# Minibinder variants against a DUF3090 protein

The target was a DUF3090 domain-containing protein from Herpetosiphonaceae.

Target sequence: MSDFVYDLRRVSHITAAAVGQPGQRTFYLQAQKGNDLVSLITEKELVRALCLRIDDILEELVKRGVARPDASEEPTPAELLLRPPLNPFFRIAQMALAYDPTSDLLVIEADELQLADDDEDEDIDPILQQRSDDEEAKNEPRRVRISATRAQMQALSRNAMDIITTGGRPICPQCLQPMEDEGHMCVKKNGHGNKKASEM

Starting binder sequence: GYSLRWGTRNGPPVAVLLALDRPIDARELEQAIREAWSRGATLLVDTRQVDLTFKEMLEVAFRVIRDYEREGRKPPQRVFSLTPS

Folding the sequences together gives this model.
Amino acid sequence: MSDFVYDLRRVSHITAAAVGQPGQRTFYLQAQKGNDLVSLITEKELVRALCLRIDDILEELVKRGVARPDASEEPTPAELLLRPPLNPFFRIAQMALAYDPTSDLLVIEADELQLADDDEDEDIDPILQQRSDDEEAKNEPRRVRISATRAQMQALSRNAMDIITTGGRPICPQCLQPMEDEGHMCVKKNGHGNKKASEM
Amino acid sequence: GYSLRWGTRNGPPVAVLLALDRPIDARELEQAIREAWSRGATLLVDTRQVDLTFKEMLEVAFRVIRDYEREGRKPPQRVFSLTPS
């Protein structure tokens, strides 16, 4: 397996959440350790599967004498918001979830979606092509590993499942804050053609 | 039945669990885990190839972990692939 381009151990922040309106939402898995803030694009059904697997692991641990984390150990709802800047690193093709009993952490490994794309539609005029080893390295799927506490993952699962099942409150894709029922004043819109763009 | 496809992608050994003619059952999963871990390899499991719920897969994996711990051994890290279904 290739090495992880990010290996965030015992993160300070992890969440799975969406931005936008119901029916037009984009889902992200986001984690942070120190100065490394990593955002990955994902989809609703992959997040649902992650949440169910997290819950299954936590249930199995209870059967084996490891109590669920206390709610006071969990991140607050504000800590489960996506943090700016939301610059996705890649789109997730698949995730693996594991429990590490030595460190008592849950581990997510996410692999990049490699498009079998043909926007390199070729008229083939390959006069002569010599592919270097660097080109092979550039084409390898990127991988991210994230380790988080049981309390963090329990809160991630509850919050993300609520978003999936009830819609939650819509999140503004520009400022990453909950939107009110009507009208939303977004500070970040000021930089993109709102009435406050001149006050930069 | 099952087979293991062994490989590496510039890292630790990996074994990919492949179902042959029908989904993998609990006994076959346990055998595959033990075979992969005996060679220090991470086992990749596509849950769609296994005739077990994720909870049942966990029970199998933890049973092997318990045996390793009783023998004073540490299992290699394991990775379960979550594939959207």

All structures here were predicted, and every binding outcome was computed from them rather than measured.

## Helix 2 and the first two strands

Round 1 changed binder phenylalanine 54 to histidine, lysine 55 to asparagine and phenylalanine 80 to isoleucine. With these in place, the binder was predicted to bind far worse than the start. Phe54 had rested on target Arg53, Asp56 and Ile57, Lys55 had formed a salt bridge with target Glu59, and Phe80 had shared a backbone hydrogen bond with target Leu97. The variant could not be placed reliably, and no single mutation could be blamed.

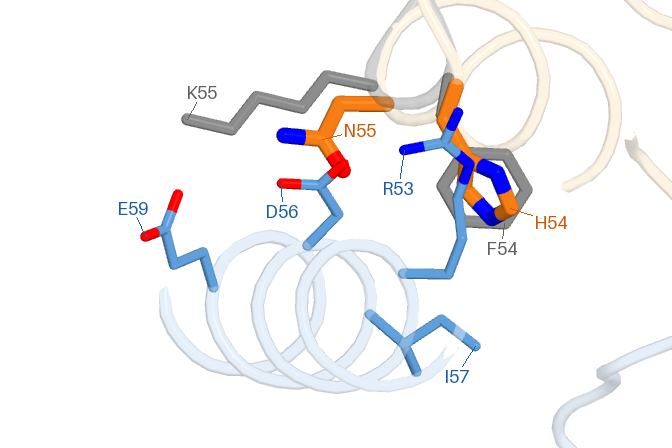
Phenylalanine 54 to histidine and lysine 55 to asparagine, overlaid on the earlier pose, with old side chains gray, new ones orange and target Arg53, Asp56, Ile57 and Glu59 blue. Each close-up shows one of several predicted models, with close polar atoms joined by dashes; the description keeps to bonds found in a majority of the models.

In round 2, after binder arginine 9 was changed to methionine, predicted binding remained comparable. Both side chains lay against target Met1. Methionine removed a positive charge near target Arg143, while binder Leu82 lost contact with target Leu97. The starting design remained the template, the best so far and the basis for the next mutations.

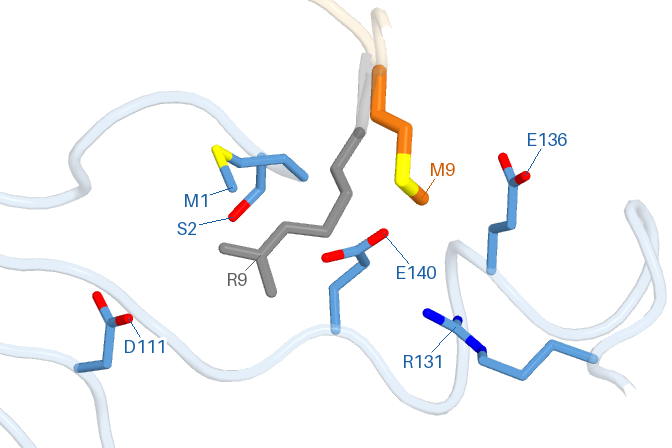
Arginine 9 to methionine, with target residues including Met1 and Ser2.

Round 3 combined glycine 11 to tyrosine, phenylalanine 54 to serine and lysine 74 to tyrosine. Against the template, this variant ranked far lower for predicted binding and had no dependable pose. Binder Gly11 had made no steady contact and Lys74 had only grazed target Thr102, so lost Phe54 packing was the likeliest cause, though it was not isolated.

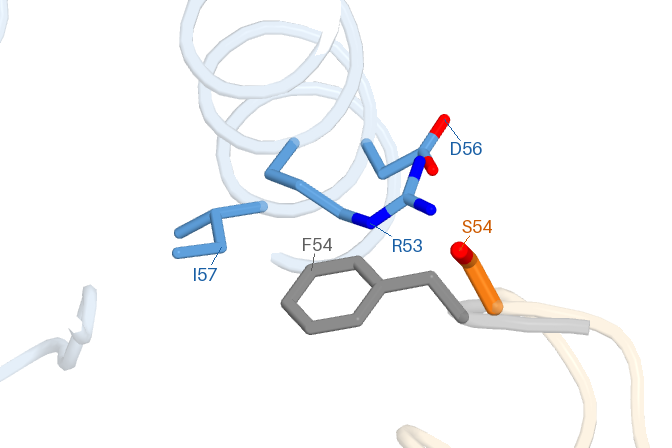
Phenylalanine 54 to serine, overlaid on the earlier pose beside target Arg53, Asp56 and Ile57.

## Strand 2 and the C-terminal loop

Round 4 changed proline 12 to glutamate and threonine 83 to tyrosine. With both in place, the binder was expected to bind far better, and it became the template. Neither original residue had held a steady contact. Glu12 now formed a salt bridge with target Arg145, while Tyr83 lay against target Ala49, Leu50, Arg53 and Met95 and shared a backbone hydrogen bond with that methionine. Pairing a charge and covering a largely nonpolar patch could both have helped.

The pose also shifted. Binder Phe80 lost its hydrogen bond to target Leu97, while binder Asn10, Val16 and Pro75 gained contacts with target Phe4, Met1 and Pro101, respectively.

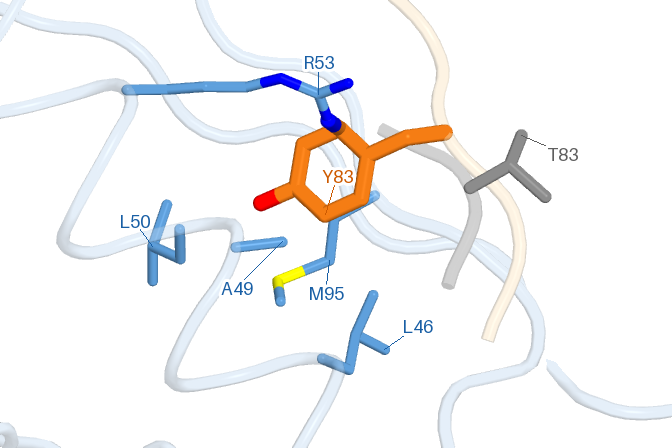
Threonine 83 to tyrosine, among target Leu46, Ala49, Leu50, Arg53 and Met95.

## The helix 2 face and position 9

Round 5 changed leucine 58, phenylalanine 62 and isoleucine 65 to tyrosine. Predicted binding deteriorated sharply, leaving no trustworthy pose. Binder Leu58 had fitted against target Asp56, Ile57 and Glu60, and Phe62 against target Glu60, Leu61, Arg64 and Tyr99; Ile65 had just brushed target Pro101. The extra bulk and hydroxyls may have been too much for this closely packed face.

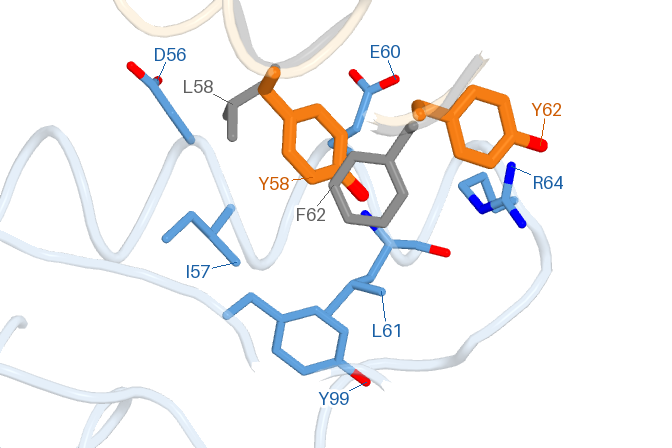
Leucine 58 and phenylalanine 62 to tyrosine, overlaid on the earlier pose near target Ile57, Glu60, Leu61 and Tyr99.

Round 6 changed arginine 9 to lysine. Compared with the template, the variant ranked far lower for predicted binding. Binder Arg9 had touched target Met1 and Phe4 and formed a salt bridge with Glu109. Lysine kept the bridge and the Phe4 contact but traded Met1 for target Arg143. Binder Val16 also left Met1, while Tyr83 gained target Gln94. A looser hold on the target's N-terminus may have mattered, but the contacts hardly explained so large a drop. The tolerated methionine had been tested before the pose shifted.

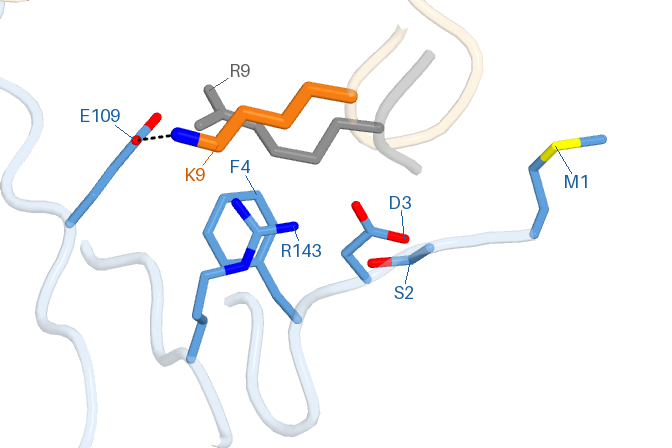
Arginine 9 to lysine, near target Met1, Phe4, Glu109 and Arg143.

In round 7, with phenylalanine 54 changed to tyrosine, the binder was predicted to bind far worse. The new ring still met target Arg53, Asp56 and Ile57, although the pose moved. Those unchanged partners offered no explanation, but a poor tolerance for polar groups here would fit both this result and the earlier histidine and serine variants.

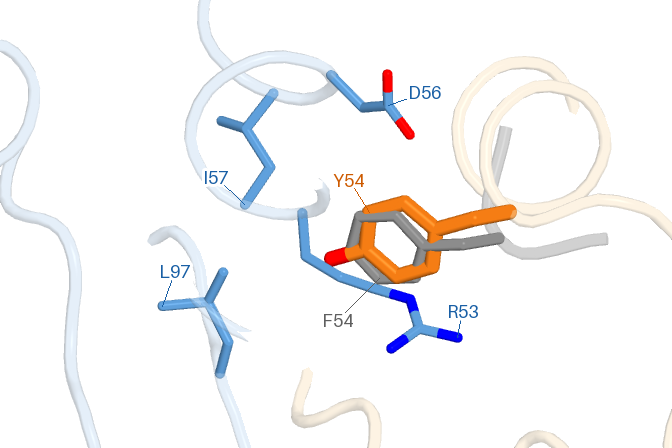
Phenylalanine 54 to tyrosine, with target Arg53, Asp56, Ile57 and Leu97.

Round 8 paired arginine 9 to lysine with glutamate 69 to histidine. Modelled binding deteriorated greatly. Binder position 69 had no steady contact before or after. Lys9 kept target Met1 and Glu109 but exchanged Phe4 for Arg143, and binder Val16 and Pro75 lost their packing. Since lysine alone had caused a large loss, it probably accounted for this one.

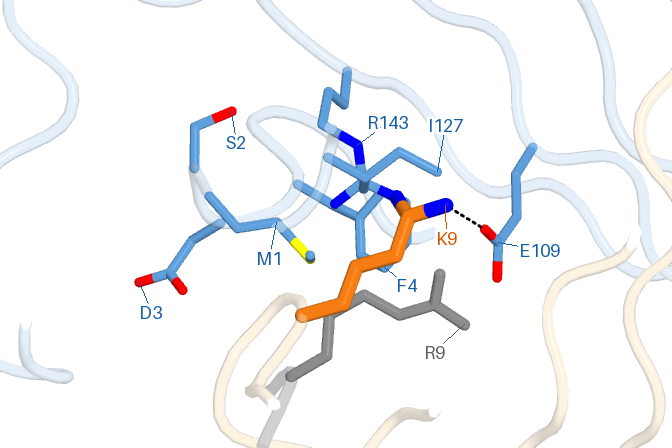
Arginine 9 to lysine, with target residues including Met1, Phe4, Glu109, Ile127 and Arg143.

Round 9 combined arginine 9 to glycine with leucine 82 to phenylalanine. Set beside the template, the variant ranked lower for predicted binding. Glycine gave up the salt bridge and only skimmed target Met1 and Asp3, and binder Val14 and Val16 both left Met1. Phe82 settled against target Met95 and Ala96, which leucine had scarcely reached. That packing may explain why the loss was smaller than with lysine, but the two mutations were not separated.

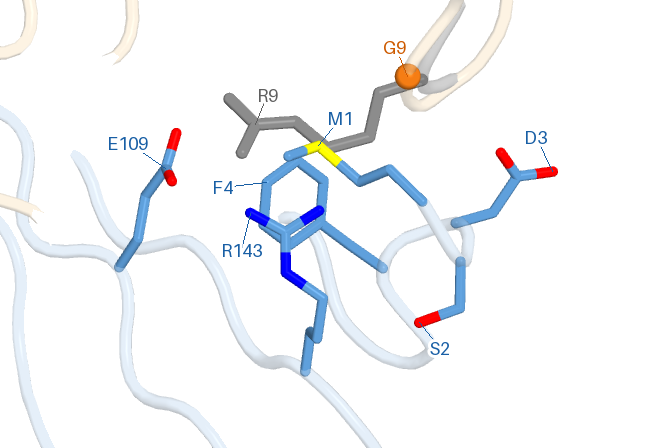
Arginine 9 to glycine, near target Met1, Asp3, Phe4 and Glu109.

Round 10 changed binder phenylalanine 54 to glutamine and glutamate 59 to phenylalanine. With this pair, the binder was expected to bind far worse, and its placement became uncertain. Binder Glu59 had sat near the like charge of target Glu60. Any relief from removing it was apparently outweighed, plausibly by losing the Phe54 ring from target Arg53, Asp56 and Ile57.

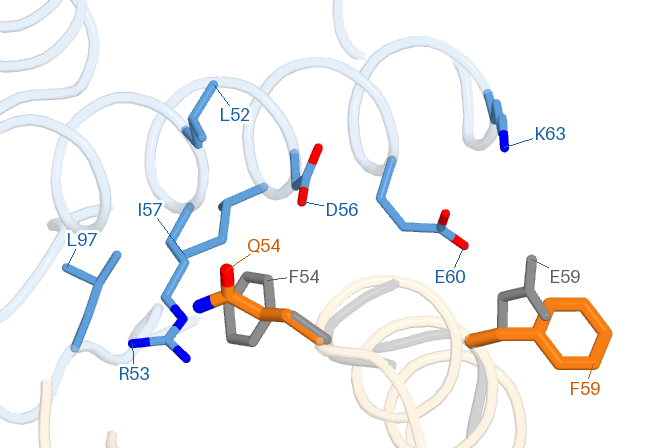
Phenylalanine 54 to glutamine and glutamate 59 to phenylalanine, overlaid on the earlier pose near target Arg53, Asp56, Ile57 and Glu60.

## Across the helix and strand contacts

Round 11 changed phenylalanine 62 to tyrosine, isoleucine 65 to leucine and leucine 82 to phenylalanine. Computed binding fell steeply, with no reliable pose. Binder Ile65 and Leu82 had made only glancing contacts, and Phe82 had been accommodated in round 9. Suspicion therefore fell on the new hydroxyl at position 62, near target Leu61 and Tyr99, though it was never tested alone.

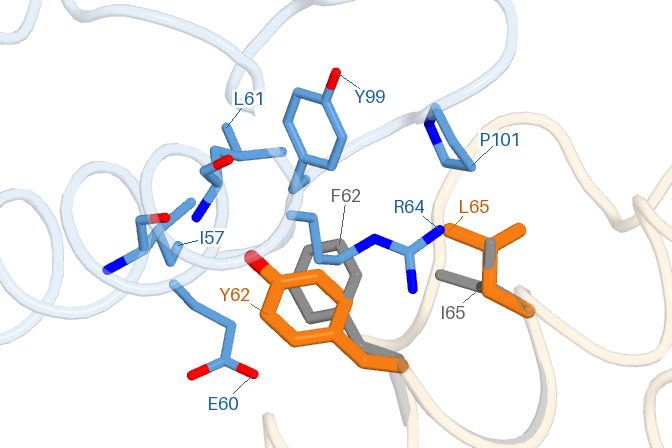
Phenylalanine 62 to tyrosine and isoleucine 65 to leucine, overlaid on the earlier pose near target Leu61, Arg64, Tyr99 and Pro101.

Round 12 brought arginine 9 to tryptophan, phenylalanine 80 to tyrosine and leucine 82 to glutamate. Against the template, the variant ranked far lower for predicted binding and could not be positioned with confidence. Tryptophan could not replace arginine's salt bridge to target Glu109. The other mutations added polarity where Phe80 had met target Ala96 and Glu109, and charge where Leu82 had grazed target Met95 and Ala96. Any of these could have contributed.

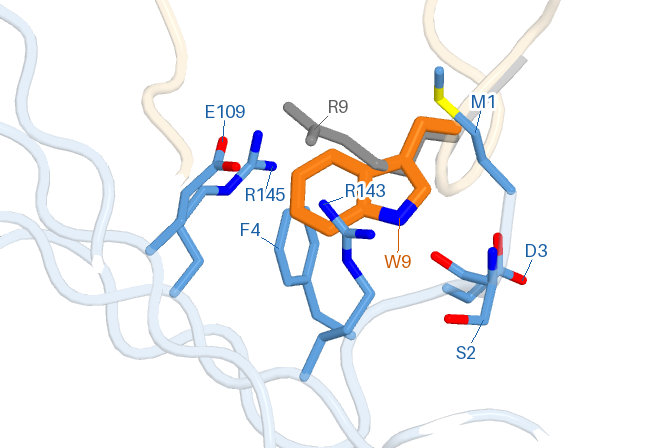
Arginine 9 to tryptophan, overlaid on the earlier pose near target Met1, Phe4, Glu109, Arg143 and Arg145.

Round 13 changed glutamate 12 to tyrosine, phenylalanine 62 to lysine and isoleucine 65 to histidine. Carrying these, the binder was predicted to bind far worse, and no convincing pose emerged. The mutations removed the acidic partner of target Arg145 and replaced a well-packed ring with a positive charge near target Arg64. Both were plausible costs, while the part played by binder His65 was unclear.

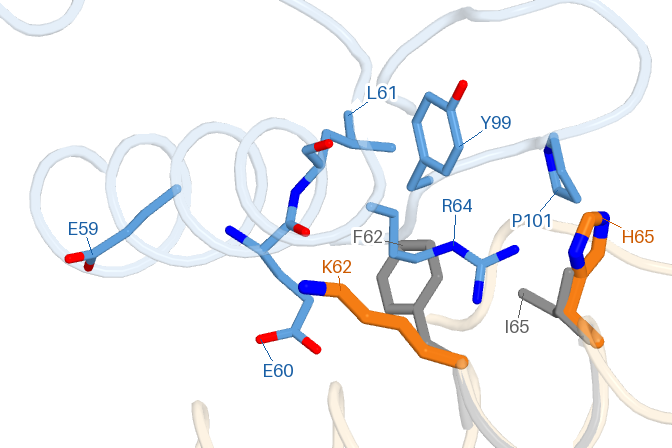
Phenylalanine 62 to lysine and isoleucine 65 to histidine, overlaid on the earlier pose near target Glu60, Leu61, Arg64, Tyr99 and Pro101.

## From helix 2 into strand 4

In round 14, after proline 76 was changed to glycine, predicted binding improved, and the variant became the template. Neither residue steadily touched the target. Nearby, however, binder Gln77 gained packing and a hydrogen bond with target Asp100, and binder Arg78 bonded to the backbone of target Tyr99. Binder Val14 and Val16 lost target Met1. A more flexible loop may have let the adjoining strand settle closer.

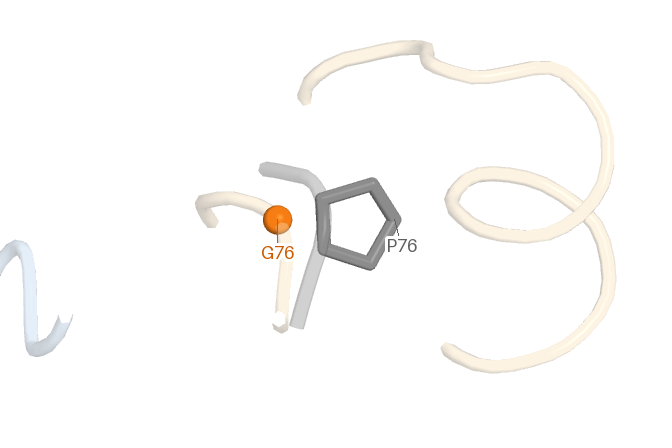
Proline 76 to glycine, with no target residue near enough to draw.

Round 15 combined arginine 63 to aspartate, tyrosine 68 to phenylalanine and arginine 78 to valine. Compared with the template, the variant ranked higher for predicted binding, and all three were kept. Binder Asp63 formed a salt bridge with target Arg64, where arginine had made no steady contact, and the backbones of binder Glu59 and Phe62 gained hydrogen bonds to that same residue. Position 68 stayed out of steady contact. Val78 gave up the bond to target Tyr99, and binder Val79 lost target Ala96. The charge reversal was the most natural explanation, though no variant isolated it.

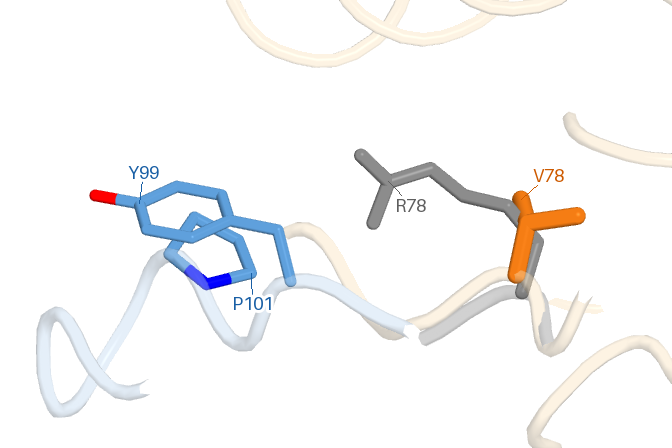
Arginine 78 to valine, near target Tyr99 and Pro101.

## The whole interface

The round 15 design was the best overall, with a confidently modelled interface and far better predicted binding than the start. It carried Glu12, Asp63, Phe68, Gly76, Val78 and Tyr83.

Final binder sequence: GYSLRWGTRNGEPVAVLLALDRPIDARELEQAIREAWSRGATLLVDTRQVDLTFKEMLEVAFDVIRDFEREGRKPGQVVFSLYPS

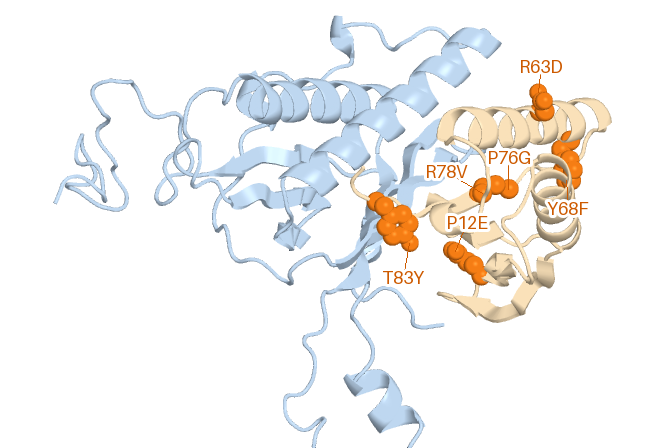
The final complex, with the target pale blue, the binder pale orange and side chains that differ from the start as orange spheres.

Against the target helix spanning Arg53 to Arg64, the predictions favored a nonpolar binder face of Phe54, Leu58 and Phe62. Complementary charges accompanied it: binder Lys55 and Asp63 met target Glu59 and Arg64, while binder Arg9 and Glu12 met Glu109 and Arg145 on the target's strands.

Binder Phe80 and Leu82 made backbone hydrogen bonds with target Leu97 and Met95. In the final model, Leu82 rather than Tyr83 covered target Leu50, Arg53 and Met95, suggesting that this patch wanted hydrophobic cover that either could supply. Glycine was favored over proline at binder position 76.

The predictions argued against lysine at position 9 and against even an added hydroxyl on Phe54. Less directly, since those mutations came in combinations, they also argued against making the rest of the binder's nonpolar helix face bulkier, more polar or charged.